The target is the DICT domain-containing protein of Haloplanus aerogenes, possibly just one domain of it.

Target sequence: MISRYIEQLAWQHESGRLRSSFQRLSRLDDERGTRDVYRTLGETDLNVHVYGVPDWLPPKTFPGVIHAGYHGEFRSSWFVVFHSEAADARTAALVAERVDTNEWEALWTFDDERVRAVNRYIERSL

Starting nanobody, numbered sequentially rather than by an antibody scheme: QVQLQESGGGLVQAGGSLRLSCAASGRTISTYVMGWFRQAPGKEREFVTAIFFNGDFTNYADSVKGRFTISRDNAKNTAYLQMNSLKPEDTAVYYCAGAVEGLFRNPDWYSYWGQGTQVTVSS

The predicted pose of the binder on its target:
């Protein structure tokens, strides 16, 4: 489980946009906890977006938007990003990028400007 | 403010294990990324590992991956480093550190540091 902290922030707020990558979409079904978390998130007003290599596809009843692809960004990055326009929302991002075969660099931030920039990057690249 | 104190260092034979603790006081660490860094004589402080607020994301230097495990217990306000299969090149002063945000591997983002604990691994 890469980050339940940000998913929990999103769930507590119940609205806004959550973007989560899994490298491989089958991870949504591989772990019992993950499947239950995303089902629970689907019971809110959140706009949930999931990203990954389509080695498996969620059922049509999946409560979020599925972004599938094979290009390098799906394999070389992962993220959990929550943003809301609401003034009382605590936005957050945790983003990791592969920098070498066995090495990852990661950023975490609560800065609204950085979170917005991360979202813009994801929208353009995935 | 947050004050960090490491413990559990010492002398151990190669192949042995040690468990380091980082006890925090003054403020809860529940909203801090906790990291471990180490510094051998004559070398720069290097990243060892870090753990996200609730323990659901960890980052390890390649040199320790598979041998070291970071954990945290927010209720006890403490972070831990389990070090297994120790090698002489693991000999260093180990520092725990805390940060609110930034890059996991970059010590410049960590605002709070312990005084360090010596780990010596003999061959």
């Amino acid at each position: 489980m890469i980050s339940r902290y940000i998913e929990q922030l999103a769930w507590q707020h119940e609205s806004g946009r959550l973007r989560s990558s899994f490298q491989r979409l089958s991870r949504l079904d591989d772990e019992r906890g993950t499947r239950d978390v995303y089902r629970t998130l689907g019971e809110t007003d959140l706009n949930v977006h999931v990203y990954g290599v389509p080695d498996w596809l969620p059922p049509k009843t999946f409560p979020g938007v599925i972004h599938a692809g094979y290009h390098g960004e799906f394999r070389s990055s992962w993220f959990v990003v929550f943003h809301s326009e609401a003034a009382d929302a605590r936005t957050a991002a945790l983003v990791a990028e592969r920098v070498d075969t066995n090495e990852w660099e990661a950023l975490w931030t609560f800065d609204d400007e950085r979170v917005r920039a991360v979202n813009r990057y994801i929208e353009r690249s995935l | 403010q947050v004050q960090l104190q490491e413990s559990g260092g010492g002398l151990v034979q190669a192949g042995g294990s040690l468990r380091l603790s980082c006890a925090a006081s003054g403020r809860t660490i529940s909203t801090y990324v906790m990291g471990w860094f180490r510094q051998a004589p004559g070398k720069e402080r290097e990243f060892v590992t870090a753990i996200f607020f609730n323990g659901d994301f960890t980052n390890y230097a390649d040199s320790v991956k598979g041998r070291f495990t970071i954990s945290r217990d927010n209720a006890k306000n403490t972070a831990y480093l389990q070090m297994n299969s120790l090698k002489p090149e693991d000999t260093a002063v180990y520092y725990c550190a805390g940060a609110v945000e930034g890059l996991f591997r970059n010590p410049d983002w960590y605002s709070y540091w312990g005084q360090g604990t010596q780990v010596t691994v003999s061959s």

All structures and binding outcomes here are computational predictions, and none came from an assay.

## Round 1: D56E, F104L, R105H

With D56E, F104L and R105H, the binder was predicted to perform far worse against the target than the starting design. Its D56, in CDR2, had hydrogen-bonded to the backbone of target R4. In CDR3, F104 had rested against target L94, A106 and W108, and R105 had touched target W104 and E105. The variant could not be placed reliably, so its new contacts were unknown. Losing an aromatic ring and a long cationic side chain may both have hurt.

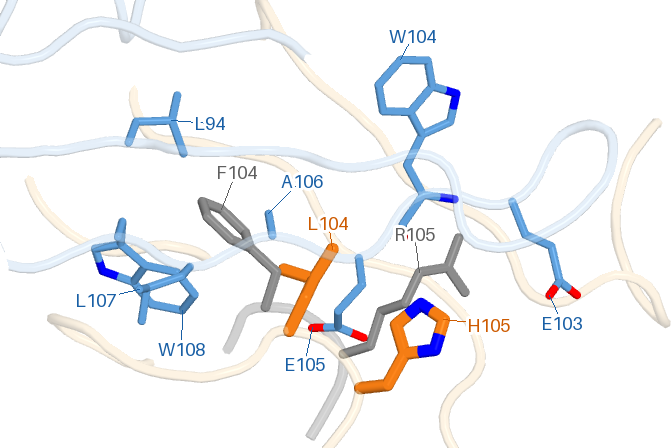
F104L and R105H near target L94, W104, E105 and W108, with old side chains gray, new ones orange and target residues blue. In every panel, a dashed line is a polar contact in that particular model; the description keeps to bonds found in a majority of the models.

## Round 2: D56S, E101R, R105L

Introducing D56S, E101R and R105L greatly impaired predicted binding. The binder's E101, in CDR3, had formed a salt bridge with target R114 and hydrogen bonds with target T109 and the F110 backbone. Arginine would put positive charge beside positive charge, a plausible cause, although the other two changes also altered contacting residues.

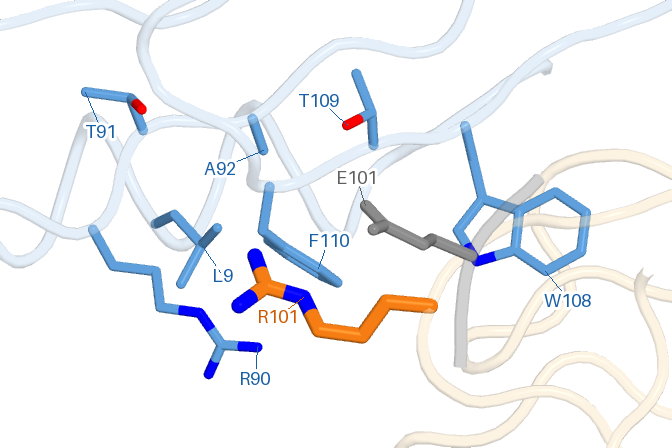
E101R, overlaid on the earlier pose, near target W108, T109 and F110.

## Round 3: Y32L, G102V

Once the binder acquired Y32L and G102V, the modelled complex was much less stable, with no convincing pose. Binder Y32, in CDR1, had made no lasting target contact, while G102, in CDR3, had shared a backbone hydrogen bond with target W108. Valine can make the same bond, so the contacts did not explain the loss.

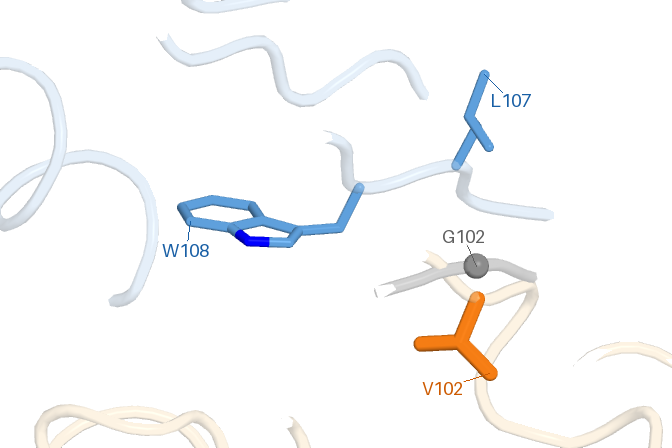
G102V beside target L107 and W108.

## Round 4: F53N

For F53N, the computed verdict was a severely impaired binder. F53, in CDR2, had nestled against target Y5, W108 and F110. A small polar amide probably could not replace a phenyl ring among these three aromatics. The starting sequence remained the working design.

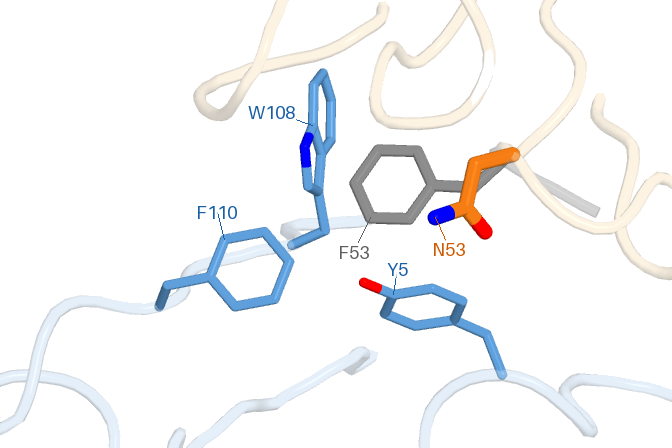
F53N, overlaid on the earlier pose, near target Y5, W108 and F110.

## Round 5: G102V, Y110W

G102V with Y110W was a predicted winner, and both changes entered the working design. Binder V102 kept the backbone bond to target W108, while position 110, also in CDR3, had no steady contact before or after. The pose shifted: binder V33 and F52 gained target F110 while losing W108 and L94, respectively, and binder F53 traded target Y5 for R90.

Valine might have stiffened the loop, but it had also been part of the round 3 loss. Its effect could not be separated from that of its partner.

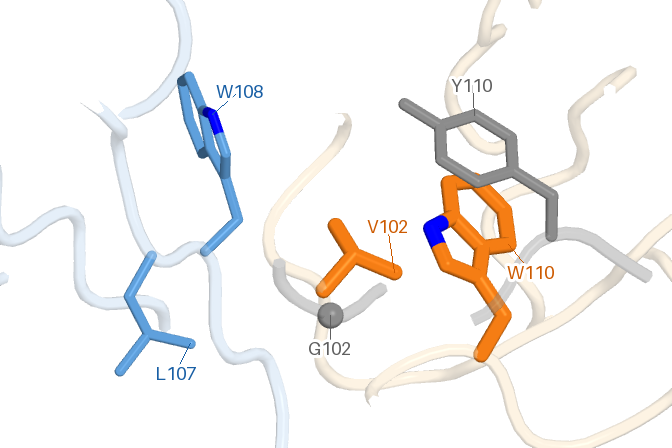
G102V and Y110W, with target L107 and W108 drawn.

## Round 6: L103F

The L103F variant performed far worse than the working design in the prediction. The binder's CDR3 leucine had lain along target E105, A106 and L107, a strand that the loop gripped through backbone bonds. A larger, rigid ring may have crowded that pairing.

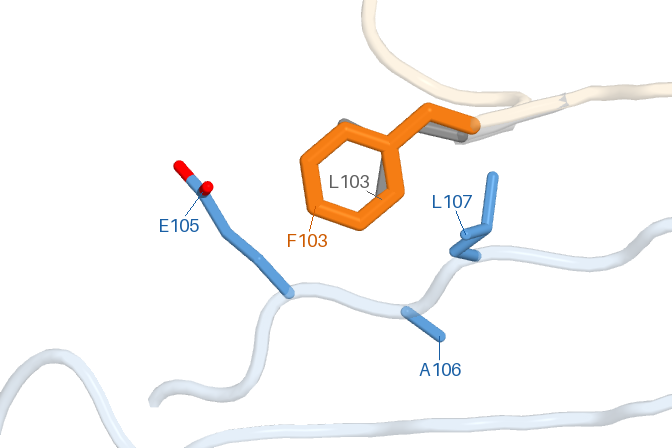
L103F beside target E105, A106 and L107.

## Round 7: N54D

Introducing N54D improved predicted binding, and the change was kept. Binder N54, in CDR2, had lacked a steady partner, whereas D54 formed a salt bridge with target R90. Aspartate added charge with almost no change in shape, so the new attraction likely explained the gain.

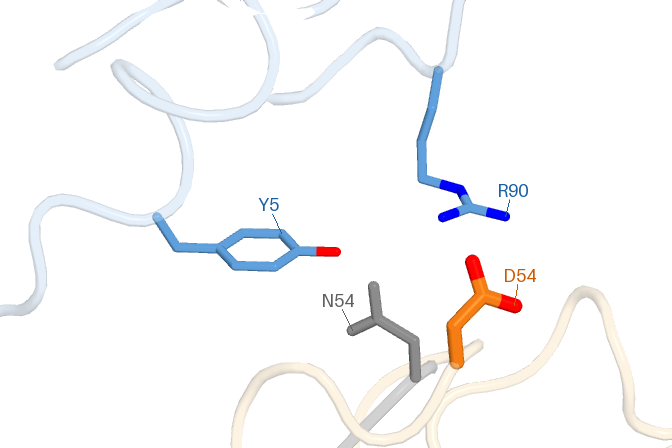
N54D near target Y5 and R90.

## Round 8: F53A, D54E, V102I

With F53A, D54E and V102I, the complex was expected to be much less stable. Alanine removed the binder ring that had touched target R90 and F110, glutamate lengthened the acid paired with R90, and isoleucine added bulk at the backbone link to target W108. Given round 4, the missing ring was the leading suspect.

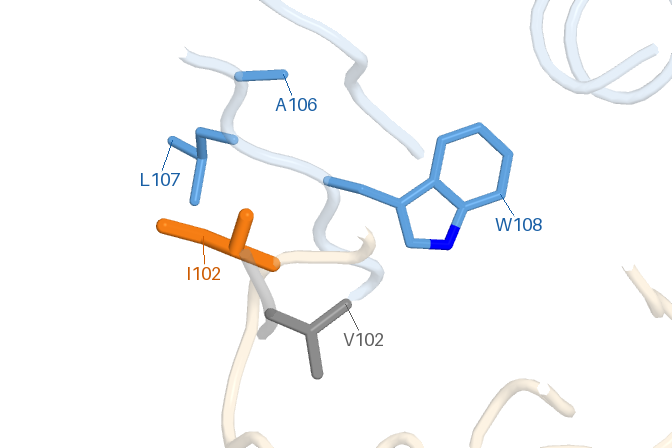
V102I beside target A106, L107 and W108.

## Round 9: F53W

The computed verdict on F53W was a greatly weakened binder. Tryptophan kept the position aromatic, yet no trustworthy pose emerged. The site beside target R90 and F110 apparently selected for the size and shape of phenylalanine.

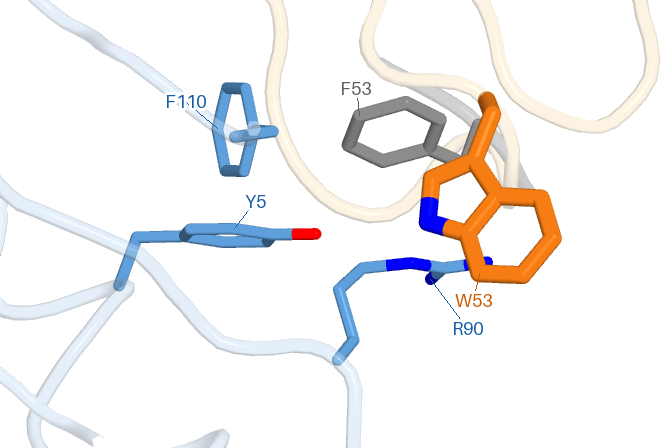
F53W, overlaid on the earlier pose, near target Y5, R90 and F110.

## Round 10: F53G, D54V

F53G with D54V lost by a wide margin in the prediction. The pair removed both the binder's phenyl ring and the charge needed for its salt bridge to target R90. Either loss could have loosened CDR2.

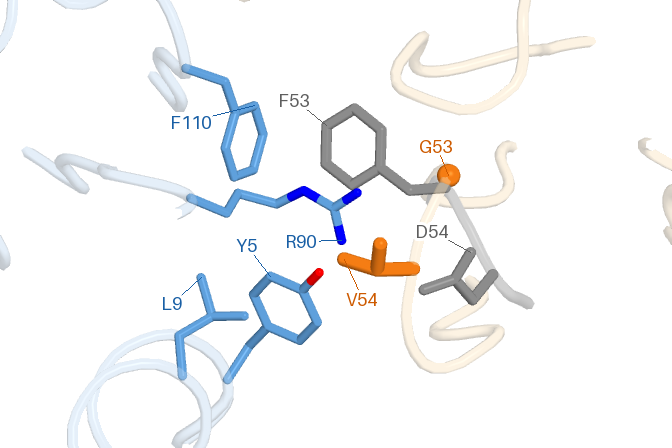
F53G and D54V, overlaid on the earlier pose, near target Y5, R90 and F110.

## Round 11: D54P, V102P

Against the target, the D54P and V102P variant was predicted to fare far worse than the working design. Binder P54 could form no salt bridge with target R90. Proline also lacks a backbone NH and restricts the chain, which may have disrupted the bond between binder position 102 and target W108.

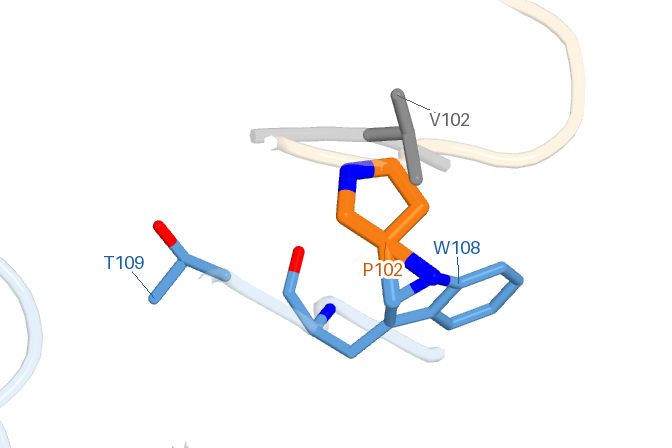
V102P beside target W108 and T109.

## Round 12: F53Y, F104Y

Adding F53Y and F104Y sharply impaired modelled binding. Binder F53 had leaned on target R90 and F110, and binder F104 on target W108. Each ring gained only a hydroxyl, which suggested that at least one site lacked room or a hydrogen-bond partner for it.

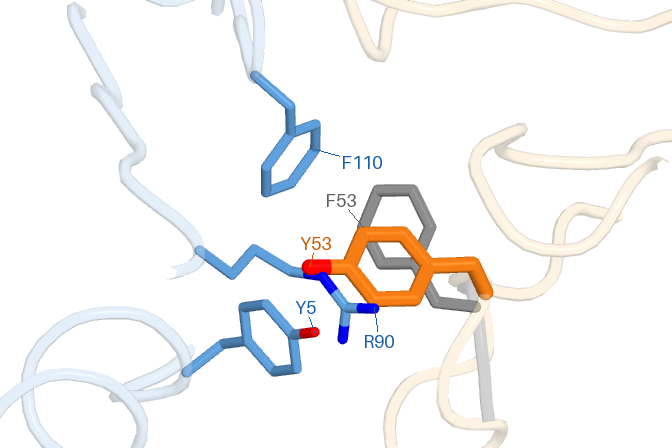
F53Y, overlaid on the earlier pose, near target Y5, R90 and F110.

## Round 13: Y32L, P107K, S111D

With Y32L, P107K and S111D, the predicted complex became more stable, and all three joined the working design. None of these binder positions, one in CDR1 and two in CDR3, held a steady target contact before or after. The pose shifted again: binder V33, F52 and F53 regained target W108, L94 and Y5, respectively, giving up the contacts gained in round 5.

The benefit was presumably indirect, perhaps through loop shape, and belonged to no single change. Y32L, part of the round 3 loss, was at least tolerated in this setting.

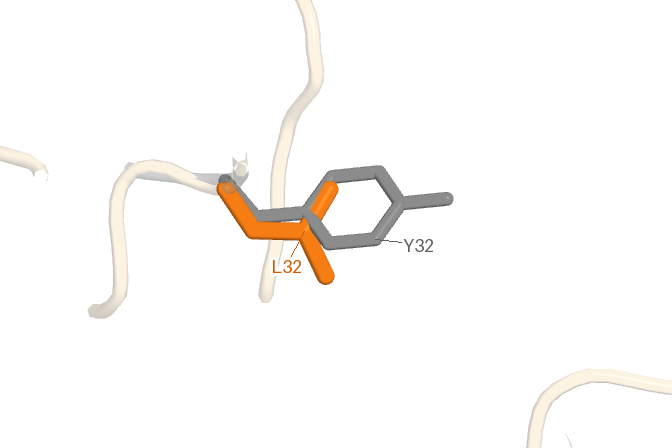
Y32L, with the old binder overlaid on the new pose and no target residue near enough to draw.

## Round 14: F57Y, L103A, N106F

For F57Y, L103A and N106F, the predicted verdict was a much poorer binder. F57, in CDR2, had occupied a hydrophobic patch of target W78, L94, A96 and A106, where a hydroxyl could be costly to bury. In CDR3, alanine shortened the side chain lying on target E105, and phenylalanine added bulk where N106 had only grazed that residue. Any of these could have contributed.

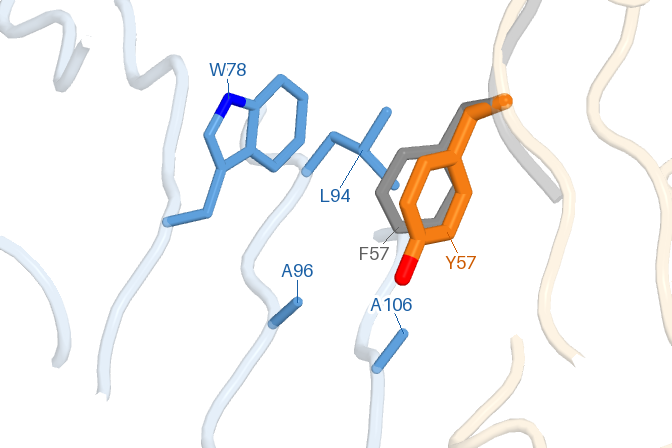
F57Y, overlaid on the earlier pose, near target W78, L94, A96 and A106.

## Round 15: F53V, D54Y, F57V

F53V, D54Y and F57V together were a heavy predicted loser. The valines shrank two binder side chains, one on target Y5 and W108 and the other on the W78 patch, probably leaving gaps. Tyrosine replaced the aspartate that by now hydrogen-bonded to target S3.

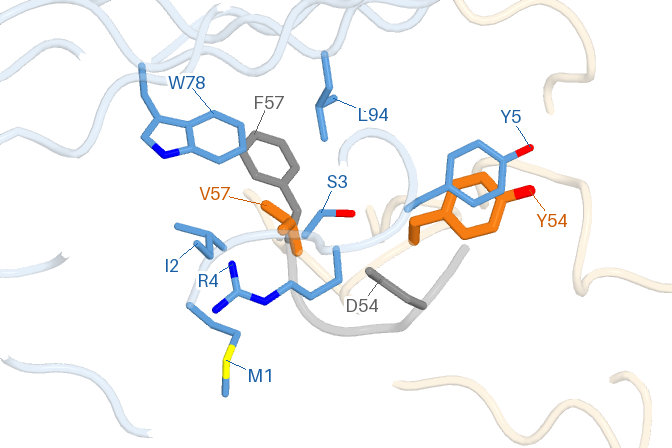
F57V and D54Y, overlaid on the earlier pose, near target S3, Y5, W78 and L94.

## Round 16: F52I, E101D, L103F

The F52I, E101D and L103F variant performed far below the working design in the prediction. Isoleucine removed the binder's CDR2 ring from target S3, Y5, L94 and W108. Aspartate kept the charge of E101 but might have fallen short of target R114. Since L103F alone had been damaging in round 6, neither companion could be judged separately.

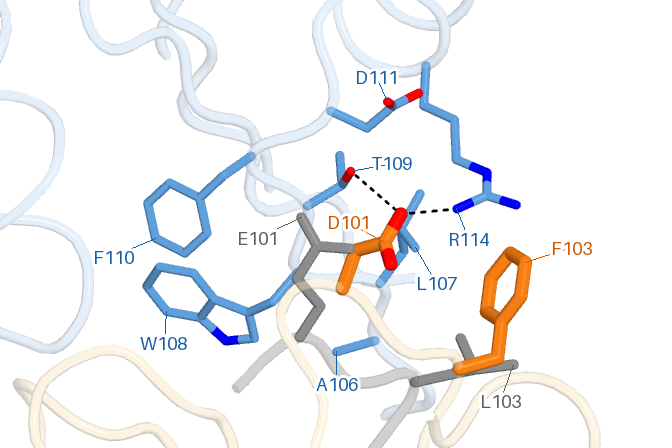
E101D and L103F near target L107, T109, F110 and R114.

## The final design

The best design came from round 13 and carried Y32L, N54D, G102V, P107K, Y110W and S111D. It had a confidently modelled interface and was predicted to bind far better than the start.

Final sequence: QVQLQESGGGLVQAGGSLRLSCAASGRTISTLVMGWFRQAPGKEREFVTAIFFDGDFTNYADSVKGRFTISRDNAKNTAYLQMNSLKPEDTAVYYCAGAVEVLFRNKDWWDYWGQGTQVTVSS

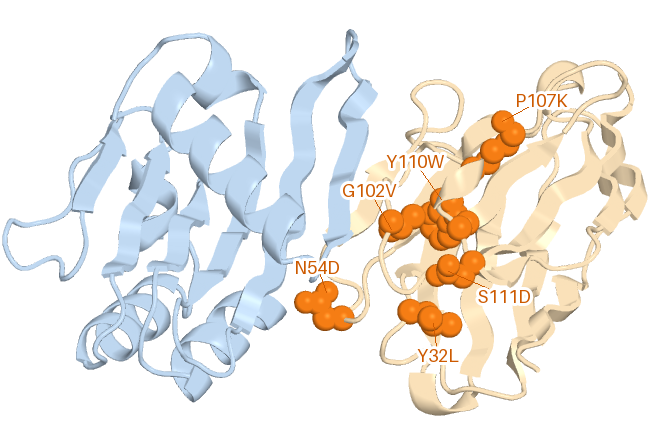
The final complex, with the target pale blue, the binder pale orange and side chains that differ from the start as orange spheres.

## What the target wants

The predictions favored phenylalanines at binder positions 52, 53, 57 and 104, covering target Y5, W78, L94, A106 and W108. The evidence was firmest at 53, where both asparagine and tryptophan were damaging alone. The other three were changed only in combinations.

They also favored a CDR3 whose backbone, at 100, 102 and 104, bonded to the target strand running from E105 to W108, with leucine rather than phenylalanine at 103. Around this core, the best model placed binder E101 against target R114, binder R105 against target E103, and a short acid, D54, beside target S3, or R90 in the earlier pose.

The predictions argued against resizing the phenylalanines or adding hydroxyls to them, reversing the charge at 101, and putting proline in the contacting loops. Every gain left the phenylalanines intact and included a change at a position with no steady target contact.